The target is a bacterial thioredoxin fold domain-containing protein.

Target sequence: MVTMIDFGADTCIPCKMMKPILEELHMEYKGKAAIVYVDIRGRSDIPQKYRLRGIPTQVFYDTSGKEVYRHVGFMDKASVEKQLQDMGVRK

Starting binder sequence: MLKKVEKILEIKLKERFGEVYKVEVGKLPDEDPVDPNIAEYFVVVTNENGKVLVFFNFLVPKDENGKVTMQDIVDAILEGIETELDRIRARQ

Here is the predicted structure of the unmutated complex.
């Protein structure tokens, strides 16, 4: 299943701005795409493993688990939906 | 040090894109860090009209002495801003 992981932290203002968007996308794309939030606080292994230079970061994986796109910073709902659509995802 | 970082970034962005940007960089308080071994900075880039184009928190690994250099900040932030501005300009 196509997957988007949003990496963030509760102390990060643009990450908090993503939360309502992630909630909407999670509900709207249930069974169509996985919308996942990962909190990186206390997990220095995660920024290193995923090569994160900033937060929030959205990483998009195709159905084979291959990373095909990433975005750094606040990403509005329309932009997330456009990327999902470009990957063949429909509501 | 951060005022010098902001000026360097503004100069480099104008050289790269031919437009004037305002760059704001601030260090986040150490009271509730993402990780004690990572320094965190907010970055905001606005255009001449005051529109926010880029907004993210930048993560910088600290050295063995718990320090971060101005060069490390400039190099990593510049790459992040340029990537986002390229993406924005491609959508226009």
């Amino acid at each position: 299943m196509v997957t988007m992981i949003d990496f963030g932290a509760d102390t990060c203002i643009p990450c908090k701005m993503m939360k309502p968007i992630l909630e909407e996308l999670h509900m709207e794309y249930k069974g169509k795409a996985a919308i996942v939030y990962v909190d990186i606080r206390g997990r220095s292994d995660i920024p290193q493993k995923y090569r994160l230079r900033g937060i929030p970061t959205q990483v998009f994986y195709d159905t084979s688990g291959k990373e095909v796109y990433r975005h750094v910073g606040f990403m509005d709902k329309a932009s997330v939906e456009k990327q999902l659509q470009d990957m063949g995802v429909r509501k | 040090m951060l005022k010098k970082v902001e000026k360097i970034l503004e100069i480099k962005l104008k050289e790269r894109f031919g437009e004037v940007y305002k760059v704001e960089v601030g260090k986040l308080p150490d009271e509730d860090p993402v990780d004690p071994n990572i320094a965190e900075y907010f970055v905001v880039v606005t255009n001449e009209n005051g529109k926010v184009l880029v907004f993210f928190n930048f993560l910088v690994p600290k050295d063995e002495n718990g320090k971060v250099t101005m060069q490390d900040i400039v190099d990593a932030i510049l790459e992040g801003i340029e990537t986002e501005l390229d993406r924005i300009r491609a959508r226009q």

Every verdict on binding here, like every structure, is computed rather than measured.

The first mutant swaps the binder's arginine 87 to asparagine. From helix 2, Arg87 lies against the target's Tyr69 and His71 and hydrogen-bonds to Tyr69 and the Arg70 backbone. Predicted affinity holds steady, so the starting design remains the incumbent, the best so far. Asn87 only grazes Tyr69 and Arg70, which suggests that the arginine's contacts bring little net benefit.

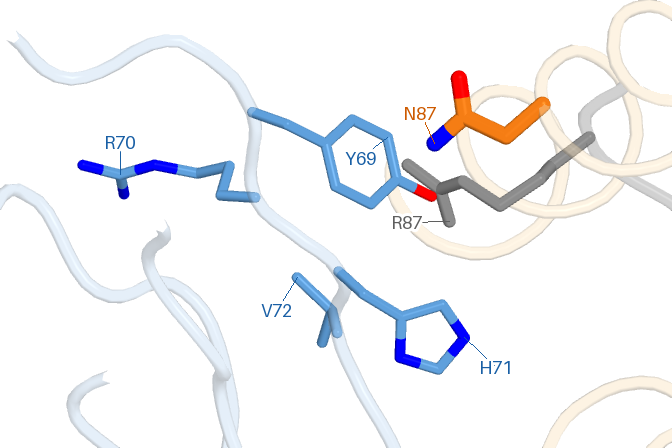
Arginine 87 to asparagine beside target Tyr69, Arg70, His71 and Val72, with the old side chain gray, the new one orange and the target's residues blue. Here and below, any dashes link polar atoms that lie close in one sampled model; the description keeps to bonds found in a majority of the models.

Next comes valine 34 to aspartate, in a binder loop. Val34 rests on the target's Ile40 and shares a backbone hydrogen bond with Gly42. Predicted affinity falls. The mutant cannot be placed reliably on the target, but a charge would plausibly be unwelcome against nonpolar Ile40.

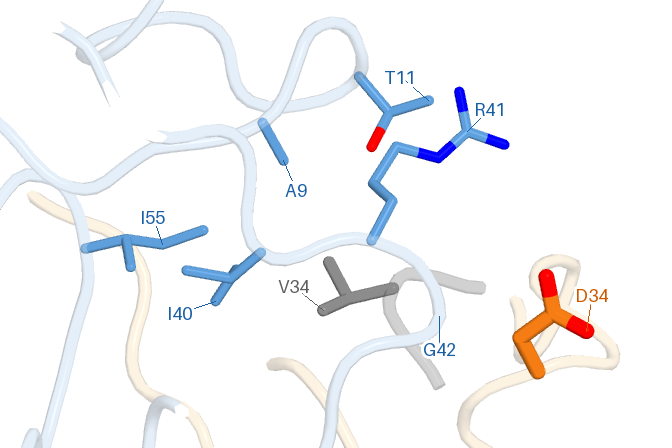
Valine 34 to aspartate, laid onto the incumbent's pose near target Ile40, Arg41 and Gly42.

A double mutant combines valine 34 to leucine with asparagine 57 to phenylalanine. Val34 sits against target Ile40, while Asn57, in the binder's strand 3, touches target Cys12 and pairs backbones with Ile55. The result is a fall in predicted affinity. No trustworthy arrangement of the complex emerges. Either larger side chain might crowd its site, and their effects cannot be separated.

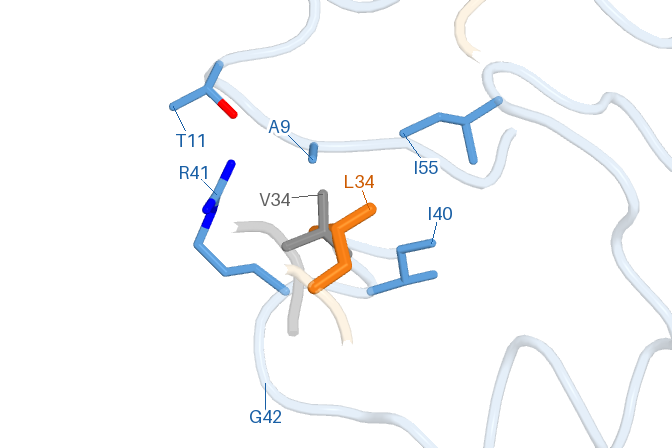
Valine 34 to leucine, with target Ile40, Arg41 and Gly42.

The swap of proline 33 to serine alters a loop residue that has no lasting contact with the target. Predicted affinity rises, and this mutant becomes the incumbent. Ser33 merely brushes target Arg41, but its neighbors adjust: binder Asp32 trades its salt bridge with Arg41 for a backbone hydrogen bond to target Thr11, and binder Val34 now also leans on Arg41. Farther away, binder Glu84 loses its contacts with target Val72. Removing the rigid proline ring probably lets the loop settle more comfortably.

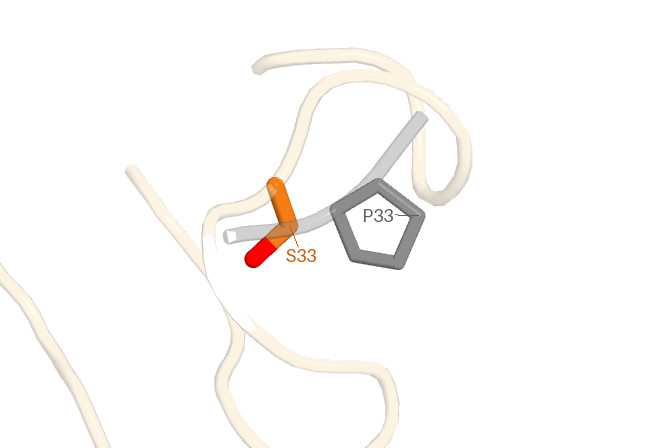
Proline 33 to serine, with no target residue near enough to be drawn.

On this new background, valine 34 to tyrosine replaces the residue that meets the target's Ile40, Arg41 and Gly42. Predicted affinity drops, and the binder's placement becomes uncertain. With both aspartate and tyrosine faring worse than valine, the site appears to prefer a compact nonpolar group.

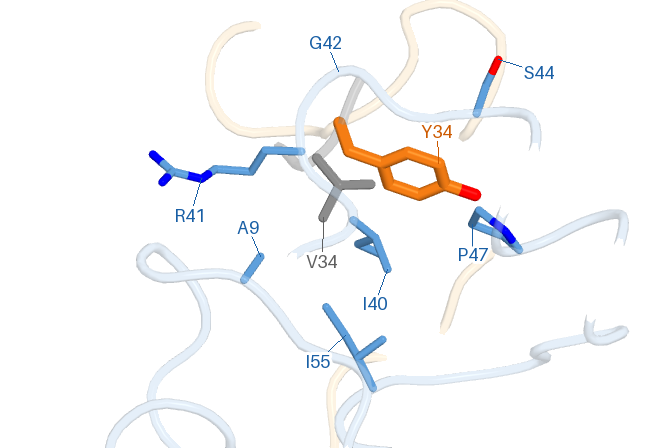
Valine 34 to tyrosine among target Ile40, Arg41, Gly42 and Ser44.

Leucine 28 to glutamate puts a charge on a binder loop residue that just skims target Thr11. There is no real change in predicted affinity, and the incumbent stays. Glu28 has no stable partner, while binder Glu79 meets target Arg53 and binder Glu84 recovers its contacts with target Val72. Added contacts evidently need not improve a design.

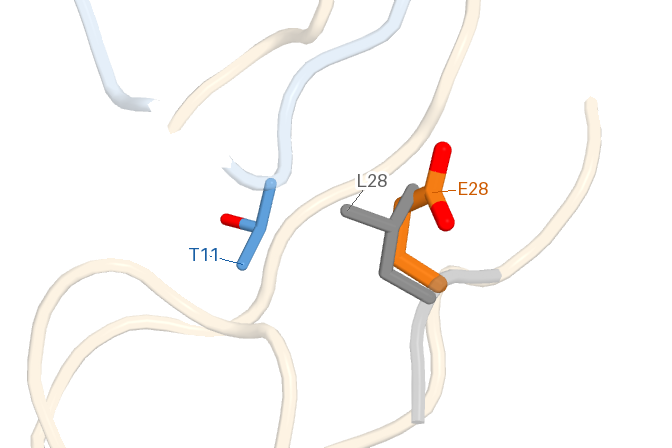
Leucine 28 to glutamate near target Thr11.

In strand 3, asparagine 57 to valine changes the side chain lying against target Cys12, where the binder's backbone bonds to target Ile55. This lowers predicted affinity. Val57 keeps both interactions and adds packing against the target's Pro14 and Ile55, so the contacts do not explain the loss. Asparagine's polarity or shape may simply suit the spot better.

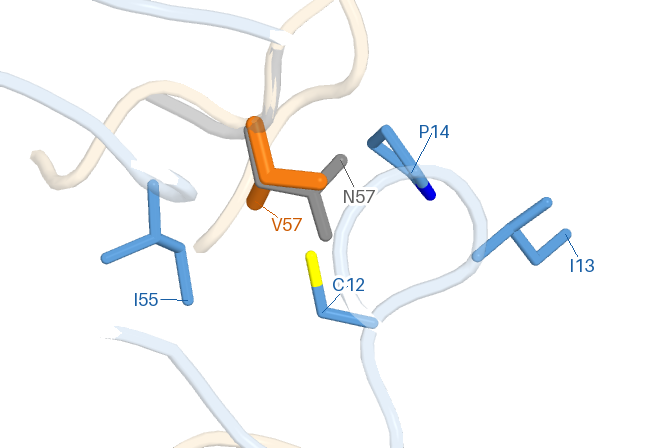
Asparagine 57 to valine, facing target Cys12, Ile13, Pro14 and Ile55.

Another mutant pairs phenylalanine 58 to isoleucine with arginine 87 to lysine. In the incumbent, Phe58 of strand 3 lies against target Arg53, and Arg87 hydrogen-bonds to the target's Arg70 backbone. Predicted affinity rises sharply, and both swaps are carried forward. Ile58 has only glancing contact with the target's Arg53 and Gly54, while Lys87 keeps the bond to Arg70 and rests along target Tyr69. Binder Glu84 regains its hold on target Val72, and binder Arg91 hydrogen-bonds to target Gln83. Slimmer side chains may let strand and helix seat better, though neither swap can be credited alone.

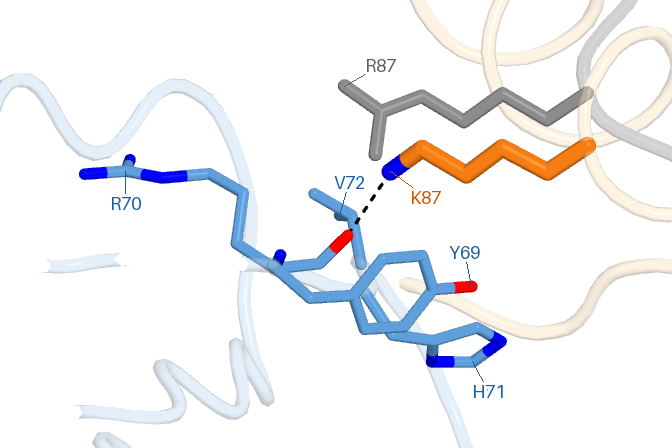
Arginine 87 to lysine, alongside target Tyr69, Arg70, His71 and Val72.

Glutamate 40 to serine shortens a residue in the binder's strand 2 that scarcely reaches the target's Cys12 and Ile55. Predicted affinity declines. Ser40 makes no persistent contact, but losing so faint a touch hardly accounts for the result. The glutamate may contribute through its charge or by supporting the binder's own structure.

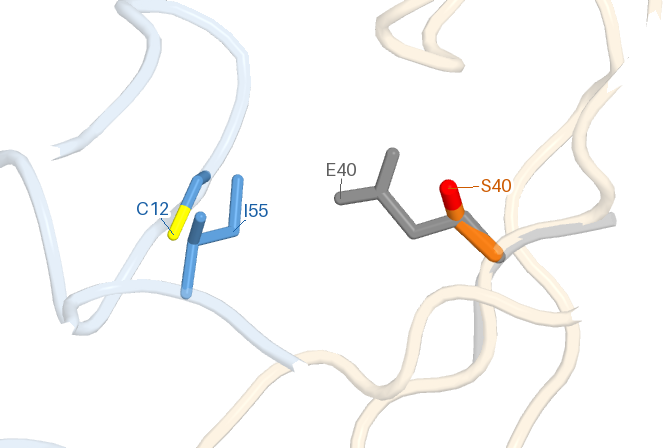
Glutamate 40 to serine, with target Cys12 and Ile55.

With glutamate 31 to lysine, the charge is reversed at a loop position whose backbone hydrogen-bonds to target Arg41. Predicted affinity is essentially unmoved, and the swap is not kept. Lys31 makes the same bond, probably because a main-chain interaction depends little on the side chain.

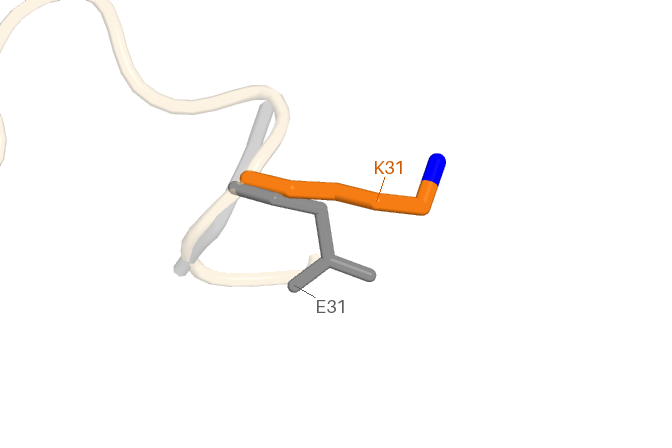
Glutamate 31 to lysine, with no target residue within drawing range.

Glycine 80 to valine adds a side chain in helix 2, where the glycine has no consistent contact with the target. Up goes predicted affinity, making this the incumbent. Val80 nestles against the target's Arg53 and Val72, although binder Arg91 lets go of target Gln83. The valine likely fills an empty space, burying nonpolar surface against Val72 and the hydrocarbon stem of Arg53.

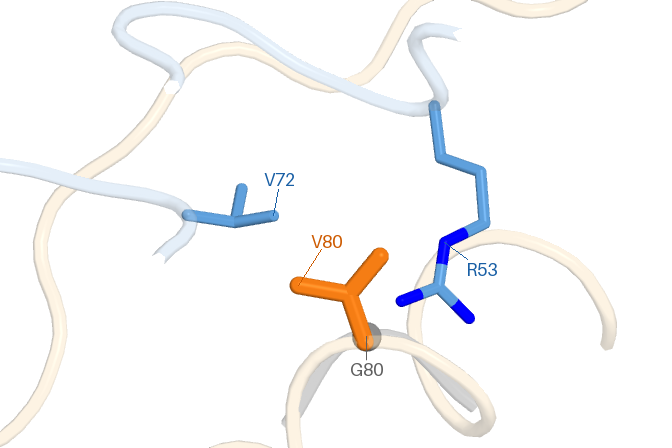
Glycine 80 to valine, next to target Arg53 and Val72.

Two binder glutamates then change together: glutamate 40 to leucine and glutamate 84 to tryptophan. Glu40 lightly touches the target's Cys12 and Ile55, while Glu84, in helix 2, lies on target His71 and Val72 and hydrogen-bonds to the Val72 backbone. Predicted affinity falls steeply. Leu40 is out of steady contact, Trp84 retains only His71, and binder Leu59 slips off target Ile55. The lost hydrogen bond and the bulky ring are plausible causes, but replacing Glu40 is already costly in the serine mutant, so both swaps may contribute.

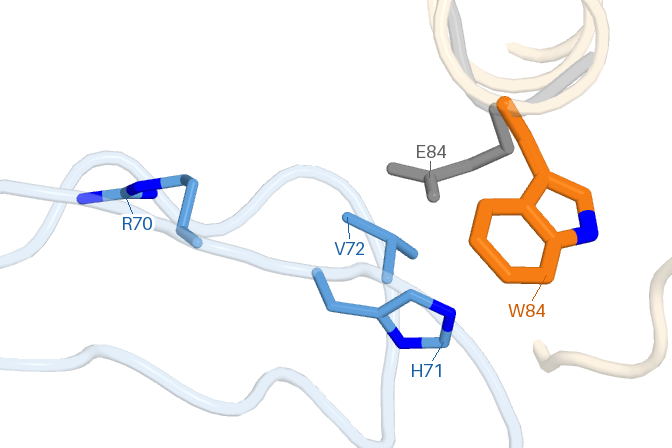
Glutamate 84 to tryptophan, opposite target Arg70, His71 and Val72.

Phenylalanine 55 to histidine concerns a strand 3 residue that covers the target's Ile13, Pro14 and Met17 and pairs backbones with Phe74. Predicted affinity stays about level, so the incumbent keeps Phe55. His55 preserves the backbone bond and the Pro14 contact while giving up Ile13 and Met17. The retained interactions may matter more than full coverage of this nonpolar patch.

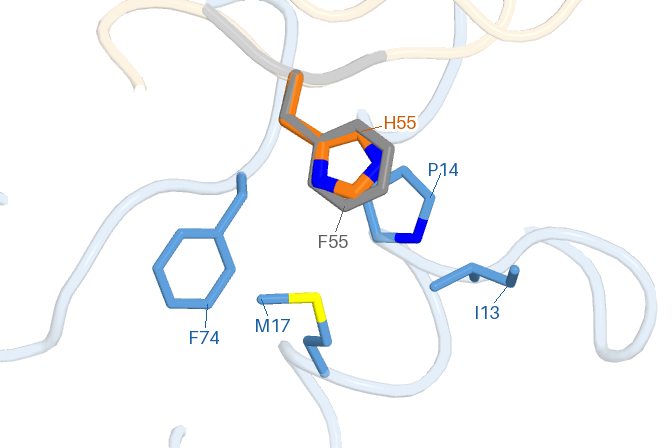
Phenylalanine 55 to histidine, with target Ile13, Pro14, Met17 and Phe74.

The next mutant carries asparagine 57 to phenylalanine and lysine 87 to phenylalanine. Asn57 adjoins the target's Cys12 and Ile55, and Lys87 engages its Tyr69 and Arg70. A large fall in predicted affinity follows. Phe57 keeps the old contacts and adds target Pro14. Phe87 stays on Tyr69, but its ring cannot donate a hydrogen bond to the Arg70 backbone, and binder Asp32 no longer rests against target Thr11. Crowding around position 57 and the missing bond at 87 could each play a part.

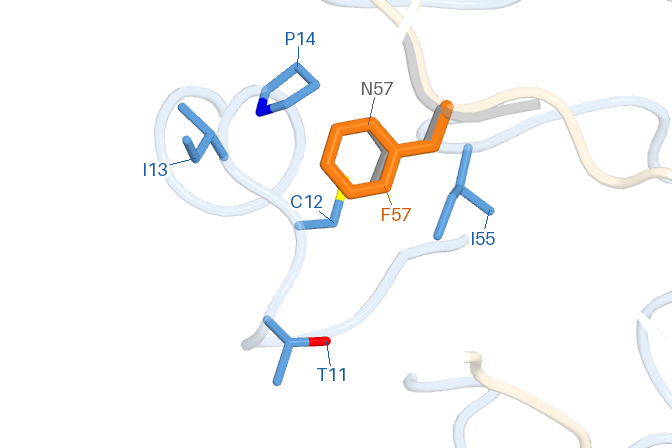
Asparagine 57 to phenylalanine near target Thr11, Cys12, Pro14 and Ile55.

Back in the loop, aspartate 32 to glutamine removes the charge from a residue that leans on target Thr11 and bonds to it through the backbone. Predicted affinity comes out much the same, and the incumbent stands. Gln32 reproduces these contacts, so the charge seems dispensable.

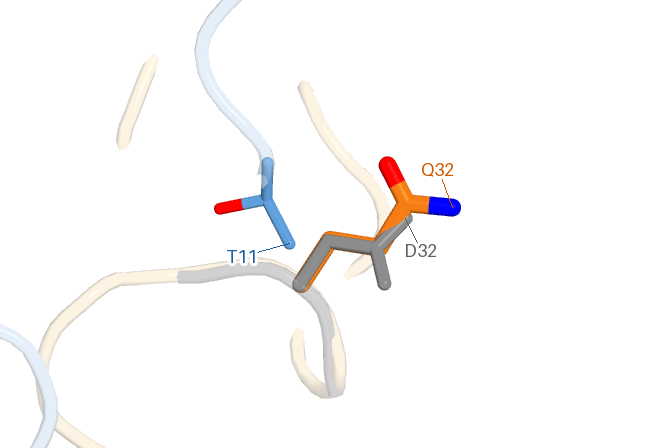
Aspartate 32 to glutamine beside target Thr11.

Isoleucine 58 to valine trims a strand 3 side chain at the fringe of the target's Arg53 and Gly54. The swap leaves predicted affinity about where it was, and Ile58 remains. Val58 makes equally light contact, suggesting that isoleucine's extra carbon does little at the interface.

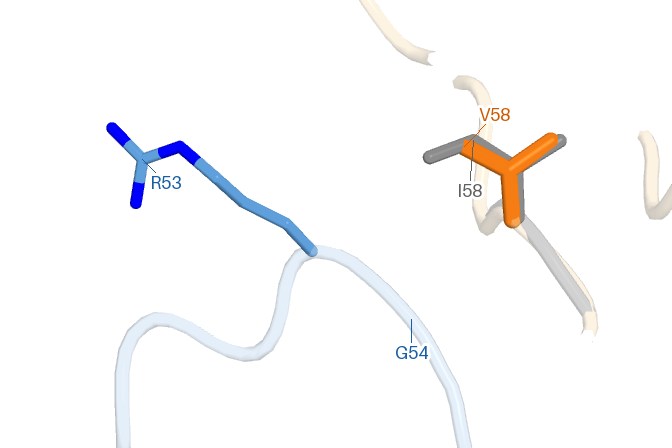
Isoleucine 58 to valine, with target Arg53 and Gly54.

Aspartate 32 to histidine arrives together with asparagine 57 to phenylalanine. Asp32 contacts target Thr11, and Asn57 contacts target Cys12 and Ile55. Predicted affinity falls. Both new residues preserve those interactions and Phe57 also reaches target Pro14, so the contacts offer no clear cause. Suspicion leans toward position 57, since every mutant replacing that asparagine does worse, but the histidine is never tested alone.

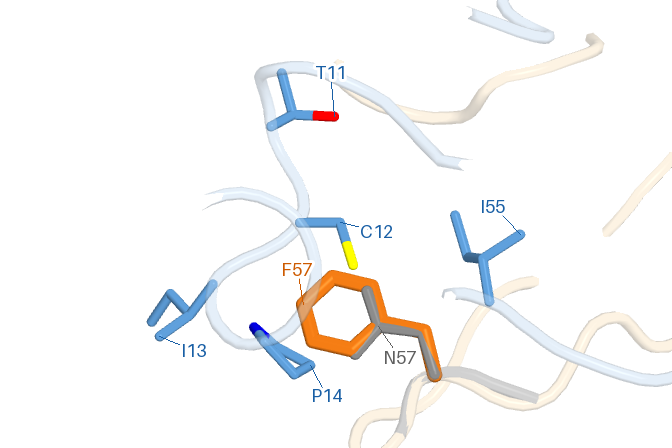
Asparagine 57 to phenylalanine, shown with target Cys12, Ile13, Pro14 and Ile55.

Valine 54 to tryptophan enlarges a strand 3 residue that only brushes target Val72. Predicted affinity falls a long way. Trp54 presses against Val72 and hydrogen-bonds to its backbone, gains that do not explain the outcome. Accommodating the large ring may strain the binder's fold or its fit to the target.

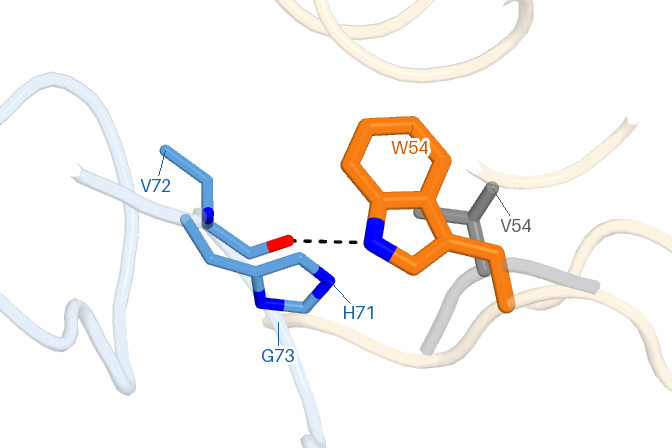
Valine 54 to tryptophan, near target His71, Val72 and Gly73.

The best design overall is the incumbent carrying proline 33 to serine, phenylalanine 58 to isoleucine, glycine 80 to valine and arginine 87 to lysine. Its predicted affinity is far above that of the starting design, and its interface is modelled with confidence.

Final binder sequence: MLKKVEKILEIKLKERFGEVYKVEVGKLPDEDSVDPNIAEYFVVVTNENGKVLVFFNILVPKDENGKVTMQDIVDAILEVIETELDKIRARQ

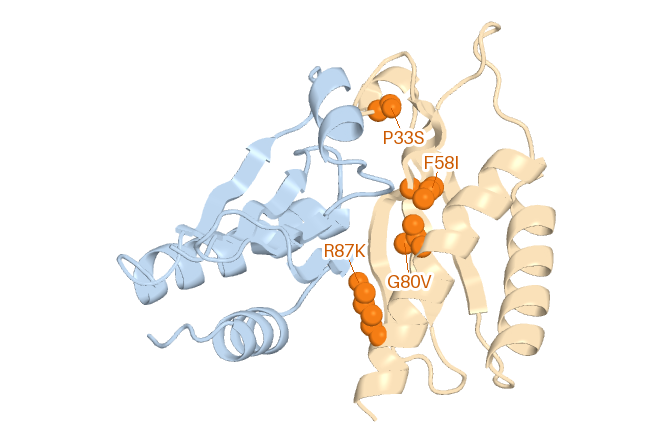
The whole final complex, with the target pale blue, the binder pale orange and the side chains that differ from the start as orange spheres.

Against this target, the predictions favor a binder anchored by strand 3, where Phe55, Asn57 and Leu59 form backbone hydrogen bonds with the target's Phe74, Ile55 and Arg53, respectively, and binder Phe56 rests on target Val72. Position 55 accepts either phenylalanine or histidine, position 57 does best with the small polar asparagine, and position 58 is served equally by isoleucine or valine. In the binder's loop, they favor serine over proline at 33 and a compact valine at 34 against target Ile40, while positions 31 and 32 tolerate a change of charge.

Along helix 2, the favored design has a small nonpolar side chain at 80 against the target's Arg53 and Val72, and glutamates at 79 and 84 that form a salt bridge with Arg53 and a hydrogen bond to the Val72 backbone. Lysine at 87 reaches target Tyr69 and Arg70, though its benefit is seen only together with binder Ile58. The predictions argue against aspartate or tyrosine at 34, nonpolar replacements at 57, tryptophan at 54 and giving up Glu40. Large rings at 84 and 87 also look risky, although that evidence comes only from double mutants.